Student: The target is a RelE-family toxin from Bacteroidota: MDKVREVIAYQNHFENFLRKQTEKVQNKIYKVIEAIETLERVPETYLKPIKTKKGLFEARIQLGSNIWRVFCFFDKGKLVILLNGFQKKSQKTPPKEIEKASKLMDQYFAEKDPEKKKRTKK

The starting binder is this nanobody: QVQLQESGGGLVQPGGSLRLSCAASGFTLSGYPMSWVRQAPGEGREWVSYIHAIVGKAYYADSVKGRFTIARDNVKNTLYLLMDSLKSDDTAVYYCARGRPGSGYYYKIDGLDVWGQGTQVTVSS

How does it sit?

Tutor: All structures and binding outcomes here are computed, not measured. Numbering is sequential along each chain. The binder's CDR2 sets I54 among the target's V7, I8, F14, Y30, I33 and L82. In CDR1, S30 hydrogen-bonds to target E15, and G31 pairs backbones with target A9. CDR3 rests P101 on target I8, while Y106 and the G102 backbone hydrogen-bond to target E6.

Student: Is the binder variant Y32M/P33M likely to gain or lose affinity?

Tutor: It is predicted to lose affinity. In CDR1, Y32 only grazes target A9, and P33 target E6 and I8, yet with two methionines the binder cannot be placed reliably. The original pair may support the loop's shape, though neither edit can be singled out.

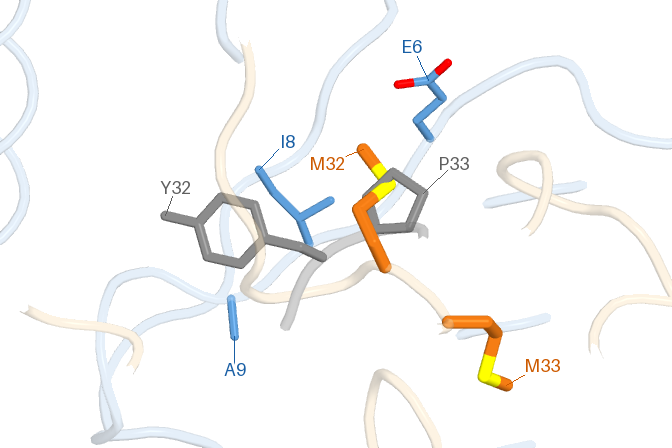
Y32M/P33M is shown by target E6, I8 and A9, with old side chains gray, new ones orange and target residues blue. Only one of the repeated predictions is pictured each time, with dashes for its possible hydrogen bonds; the discussion ignores those that don't recur across predictions.

Student: Tell me plainly whether T28D/G31L helps or harms binding.

Tutor: It harms predicted binding. T28 lies against target N12 and E15, G31 bonds to target A9, and the variant has no dependable pose. Aspartate may repel E15, or leucine may crowd the backbone pairing.

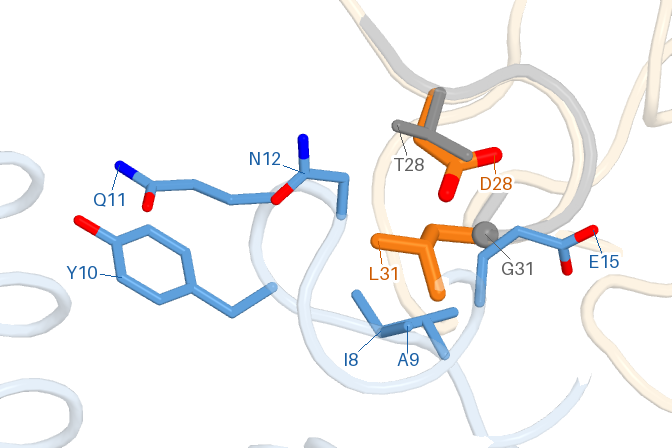
T28D/G31L is overlaid on the earlier pose near target A9, N12 and E15.

Student: Does P101G push affinity up or down?

Tutor: Down, by prediction. Glycine removes the ring resting on target I8, and the binder's placement becomes uncertain. Proline probably supplies both a nonpolar surface and stiffness in CDR3.

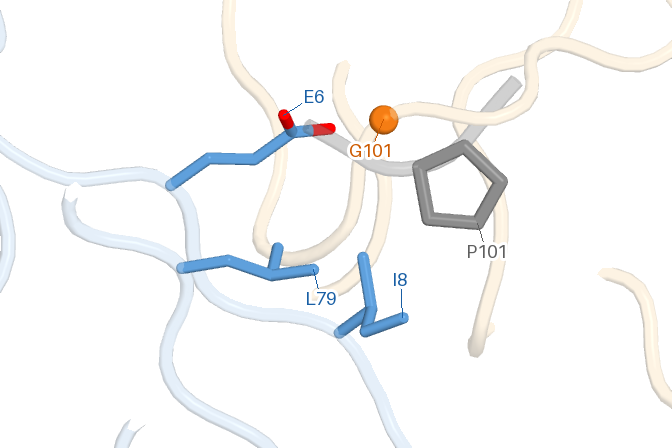
P101G is overlaid on the earlier pose near target E6, I8 and L79.

Student: Is V55I/A58G predicted to be the better binder?

Tutor: Yes, predicted better, so it replaces the start as the incumbent. In CDR2, V55 touches only target I33, whereas the larger I55 also reaches Y30 and E34 on that helix. Position 58 makes no lasting contact either way. Binder H52 gains a hydrogen bond to target E37, I54 trades target Y30 for A9, and T28 leaves target E15. Fuller packing against the helix is a plausible cause, but the two edits are not tested separately.

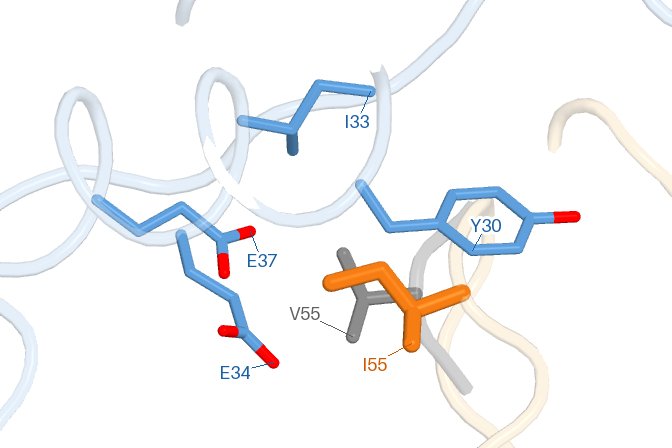
V55I is shown with target Y30, I33, E34 and E37.

Student: Would G104P bind any differently from the incumbent?

Tutor: Yes, far more weakly in the prediction. G104 in CDR3 just brushes target E6, and with proline no convincing pose emerges. Proline restricts the backbone and removes its amide hydrogen, either of which could upset the loop around that carboxylate.

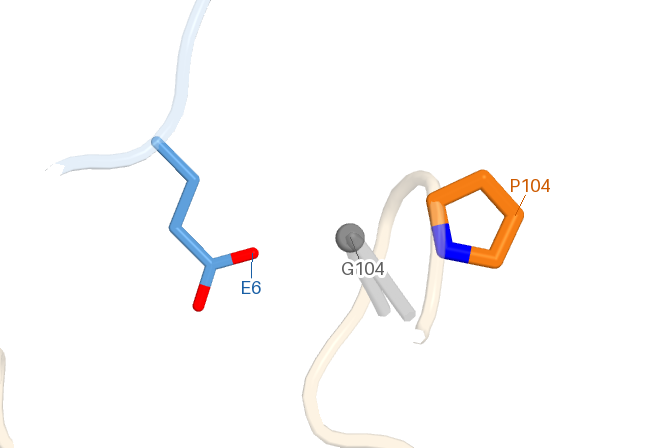
G104P is overlaid on the earlier pose beside target E6.

Student: Assess whether G56P is likely to gain or lose affinity.

Tutor: A large gain is predicted, and the edit is kept. G56 has no stable contact, whereas P56 lies against target Y30, although binder I54 gives up target A9. A proline ring suits an aromatic neighbor and may also steady CDR2.

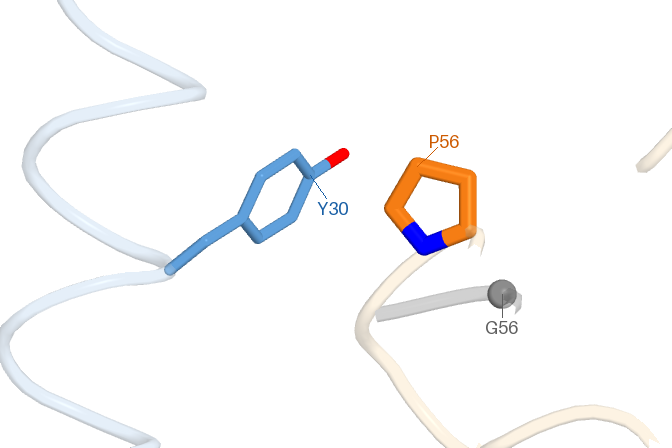
G56P is shown beside target Y30.

Student: Does H52M/Y106E help or harm?

Tutor: It greatly harms predicted binding. H52 packs against and hydrogen-bonds to target E37, and Y106 does likewise with target E6. The variant cannot be positioned with confidence. Methionine cannot donate histidine's hydrogen bond, and glutamate would bring negative charge toward E6, so either edit could be responsible.

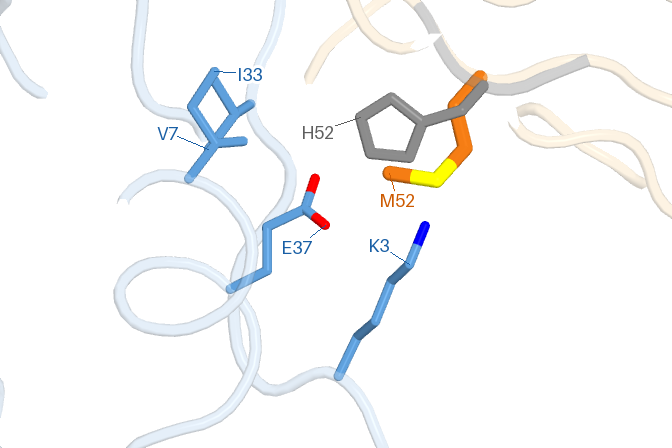
H52M is overlaid on the earlier pose near target K3, V7, I33 and E37.

Student: In your opinion, does P56D move affinity up or down?

Tutor: Sharply down, as modelled. Aspartate loses proline's contact with target Y30, and neighboring binder I55 loses target I33. With glycine also poorer here, the ring's packing or rigidity seems to matter.

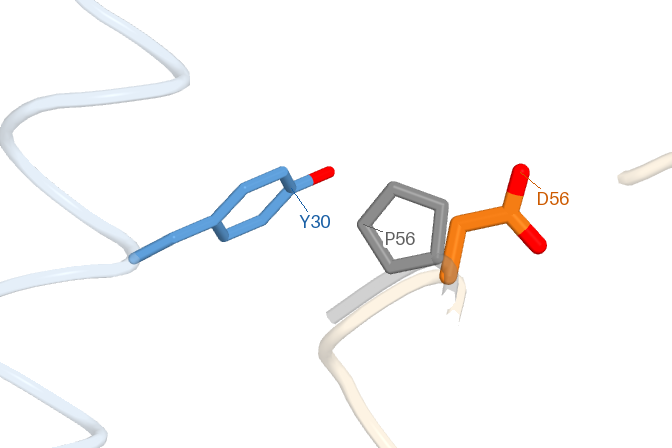
P56D is shown beside target Y30.

Student: Is the G111A variant predicted to bind better?

Tutor: Yes, predicted better, and it becomes the incumbent. Neither residue at this CDR3 position keeps contact with the target, so the contacts don't explain the gain. Alanine might reduce the loop's flexibility.

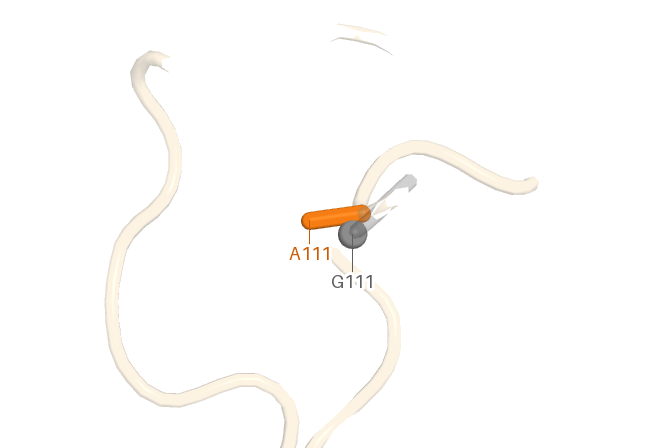
G111A is shown with no target residue close enough to draw.

Student: Would G102S change how the binder holds the target?

Tutor: Yes, it is expected to bind much more weakly. Serine keeps the backbone hydrogen bond to target E6, but binder G104 loses the one it makes to E6 in the incumbent. Even a small side chain may distort this stretch of CDR3.

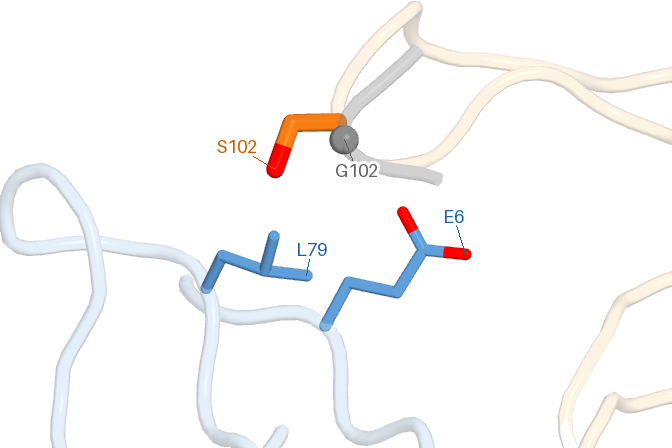
G102S is shown with target E6 and L79.

Student: Is H52Y likely to gain or lose affinity?

Tutor: A large loss is predicted. Tyrosine lies against target K3 and gives up histidine's hydrogen bond and packing with target E37. Binder I54 also loses target V7 and I33, and S30 loses target E15. The larger ring seems to shift how the binder sits.

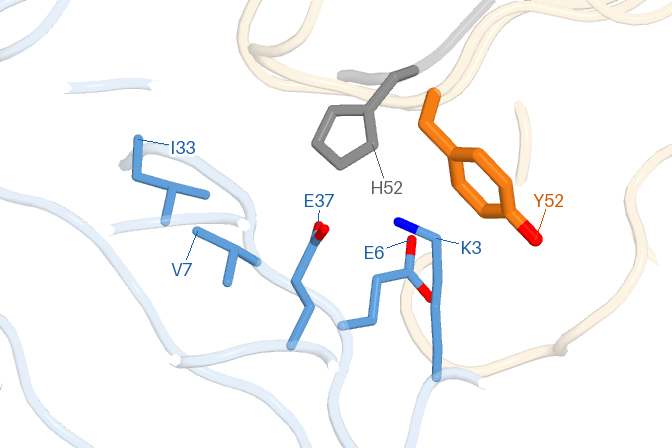
H52Y is shown with target K3, V7, I33 and E37.

Student: Plainly, does S30D help or harm?

Tutor: It harms computed binding severely. In the incumbent, S30 of CDR1 rests against target E15, while the variant has no trustworthy pose. Repulsion between two neighboring carboxylates is a likely reason.

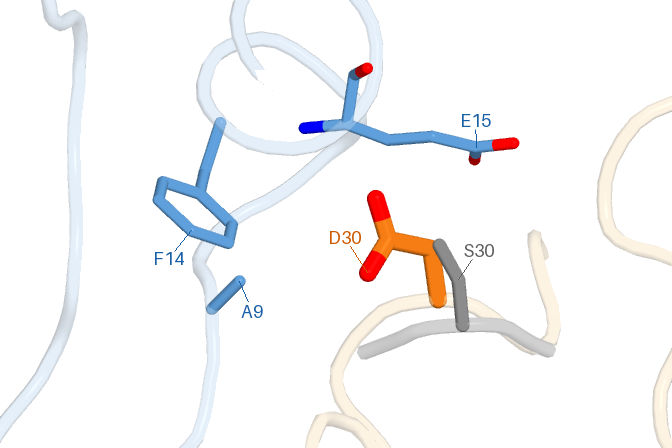
S30D is overlaid on the earlier pose near target A9, F14 and E15.

Student: Which way does P101R push affinity?

Tutor: Down, according to the prediction. Arginine keeps the contact with target I8 and adds a hydrogen bond to the backbone of target A9, so contacts alone don't account for the loss. Since glycine also fares worse, proline's hold on the backbone may be what counts.

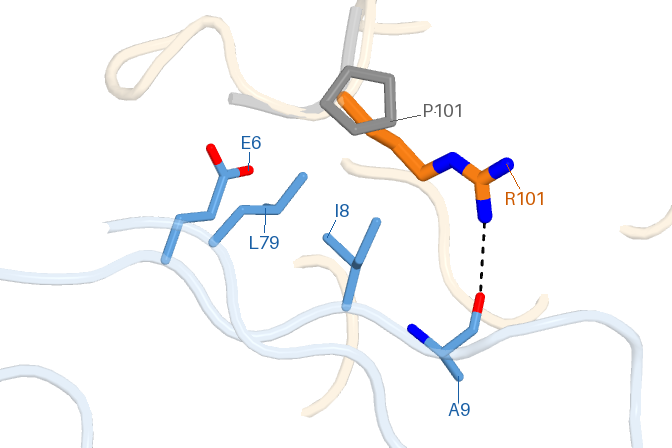
P101R is shown with target E6, I8, A9 and L79.

Student: Is A53W predicted to be the better binder?

Tutor: No, predicted far worse. A53 in CDR2 fits against target I8, and tryptophan leaves the binder without a reliable placement. There is probably room for a methyl group against this strand but not for an indole.

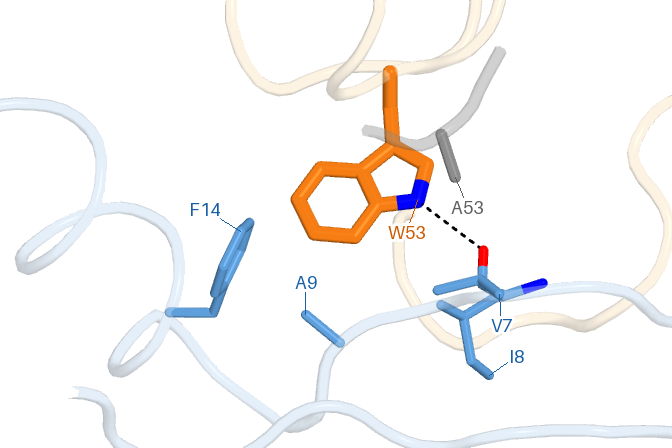
A53W is overlaid on the earlier pose near target V7, I8, A9 and F14.

Student: Would G102F bind differently from the incumbent?

Tutor: Yes, far more weakly as modelled. Phenylalanine reaches target D75, L79 and K112, but binder positions 102 and 104 both lose their backbone bonds to target E6. The new packing apparently cannot compensate. Serine also costs the G104 bond, suggesting that the loop needs glycine at 102.

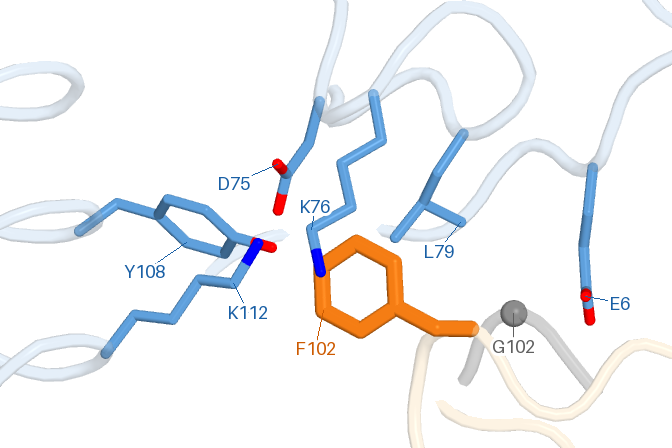
G102F is shown with target E6, D75, L79 and K112.

Student: Assess whether S103R gains or loses affinity.

Tutor: Likely neither: predicted affinity holds, and the incumbent stays. S103 only skims target E6, while R103 hydrogen-bonds to it through the backbone. That bond doesn't use arginine's charged group, which may be why the charge brings no clear benefit.

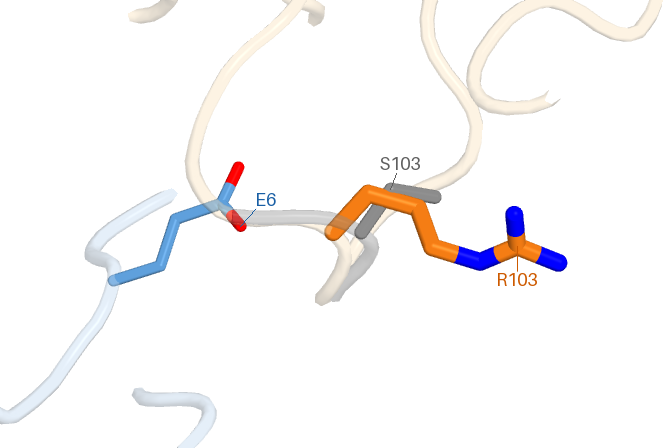
S103R is shown beside target E6.

Student: Which design comes out best overall?

Tutor: The one carrying V55I/G56P/A58G/G111A, which has a confidently modelled interface and is predicted to bind far better than the start: QVQLQESGGGLVQPGGSLRLSCAASGFTLSGYPMSWVRQAPGEGREWVSYIHAIIPKGYYADSVKGRFTIARDNVKNTLYLLMDSLKSDDTAVYYCARGRPGSGYYYKIDALDVWGQGTQVTVSS

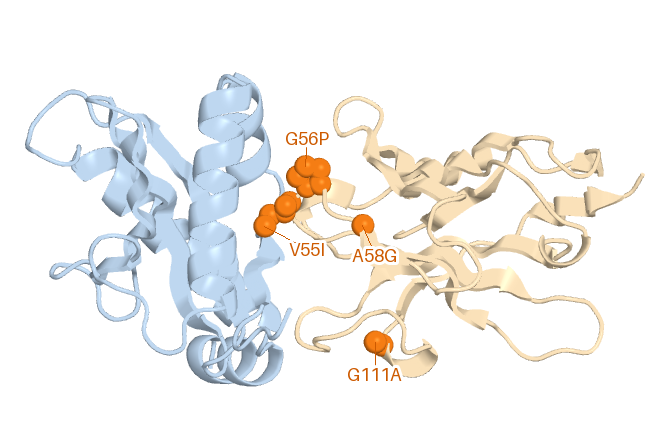
The final complex is shown with the target pale blue, the binder pale orange and the side chains that differ from the start as orange spheres.

Student: What does this target want from a binder?

Tutor: The predictions favor a nonpolar CDR2 surface: small A53 against target I8, I54 in the hydrophobic patch around target F14 and L82, I55 along the helix bearing target I33, and P56 on target Y30. Alanine is also preferred to glycine at binder position 111, without direct contact.

They also favor hydrogen-bond donors and uncharged partners for the target's glutamates. Binder H52 meets E37, S30 and framework N74 meet E15, and Y106 joins the backbones of G102 and G104 around E6. That CDR3 loop does best with proline at 101 and glycine at 102, while 103 tolerates arginine.

They disfavor aspartate at binder positions 30 and 56, larger aromatics at 52 and 53, a side chain at 102 and proline at 104. Added contacts appear to be worth little when they disturb the existing bonds to target E6 or E37.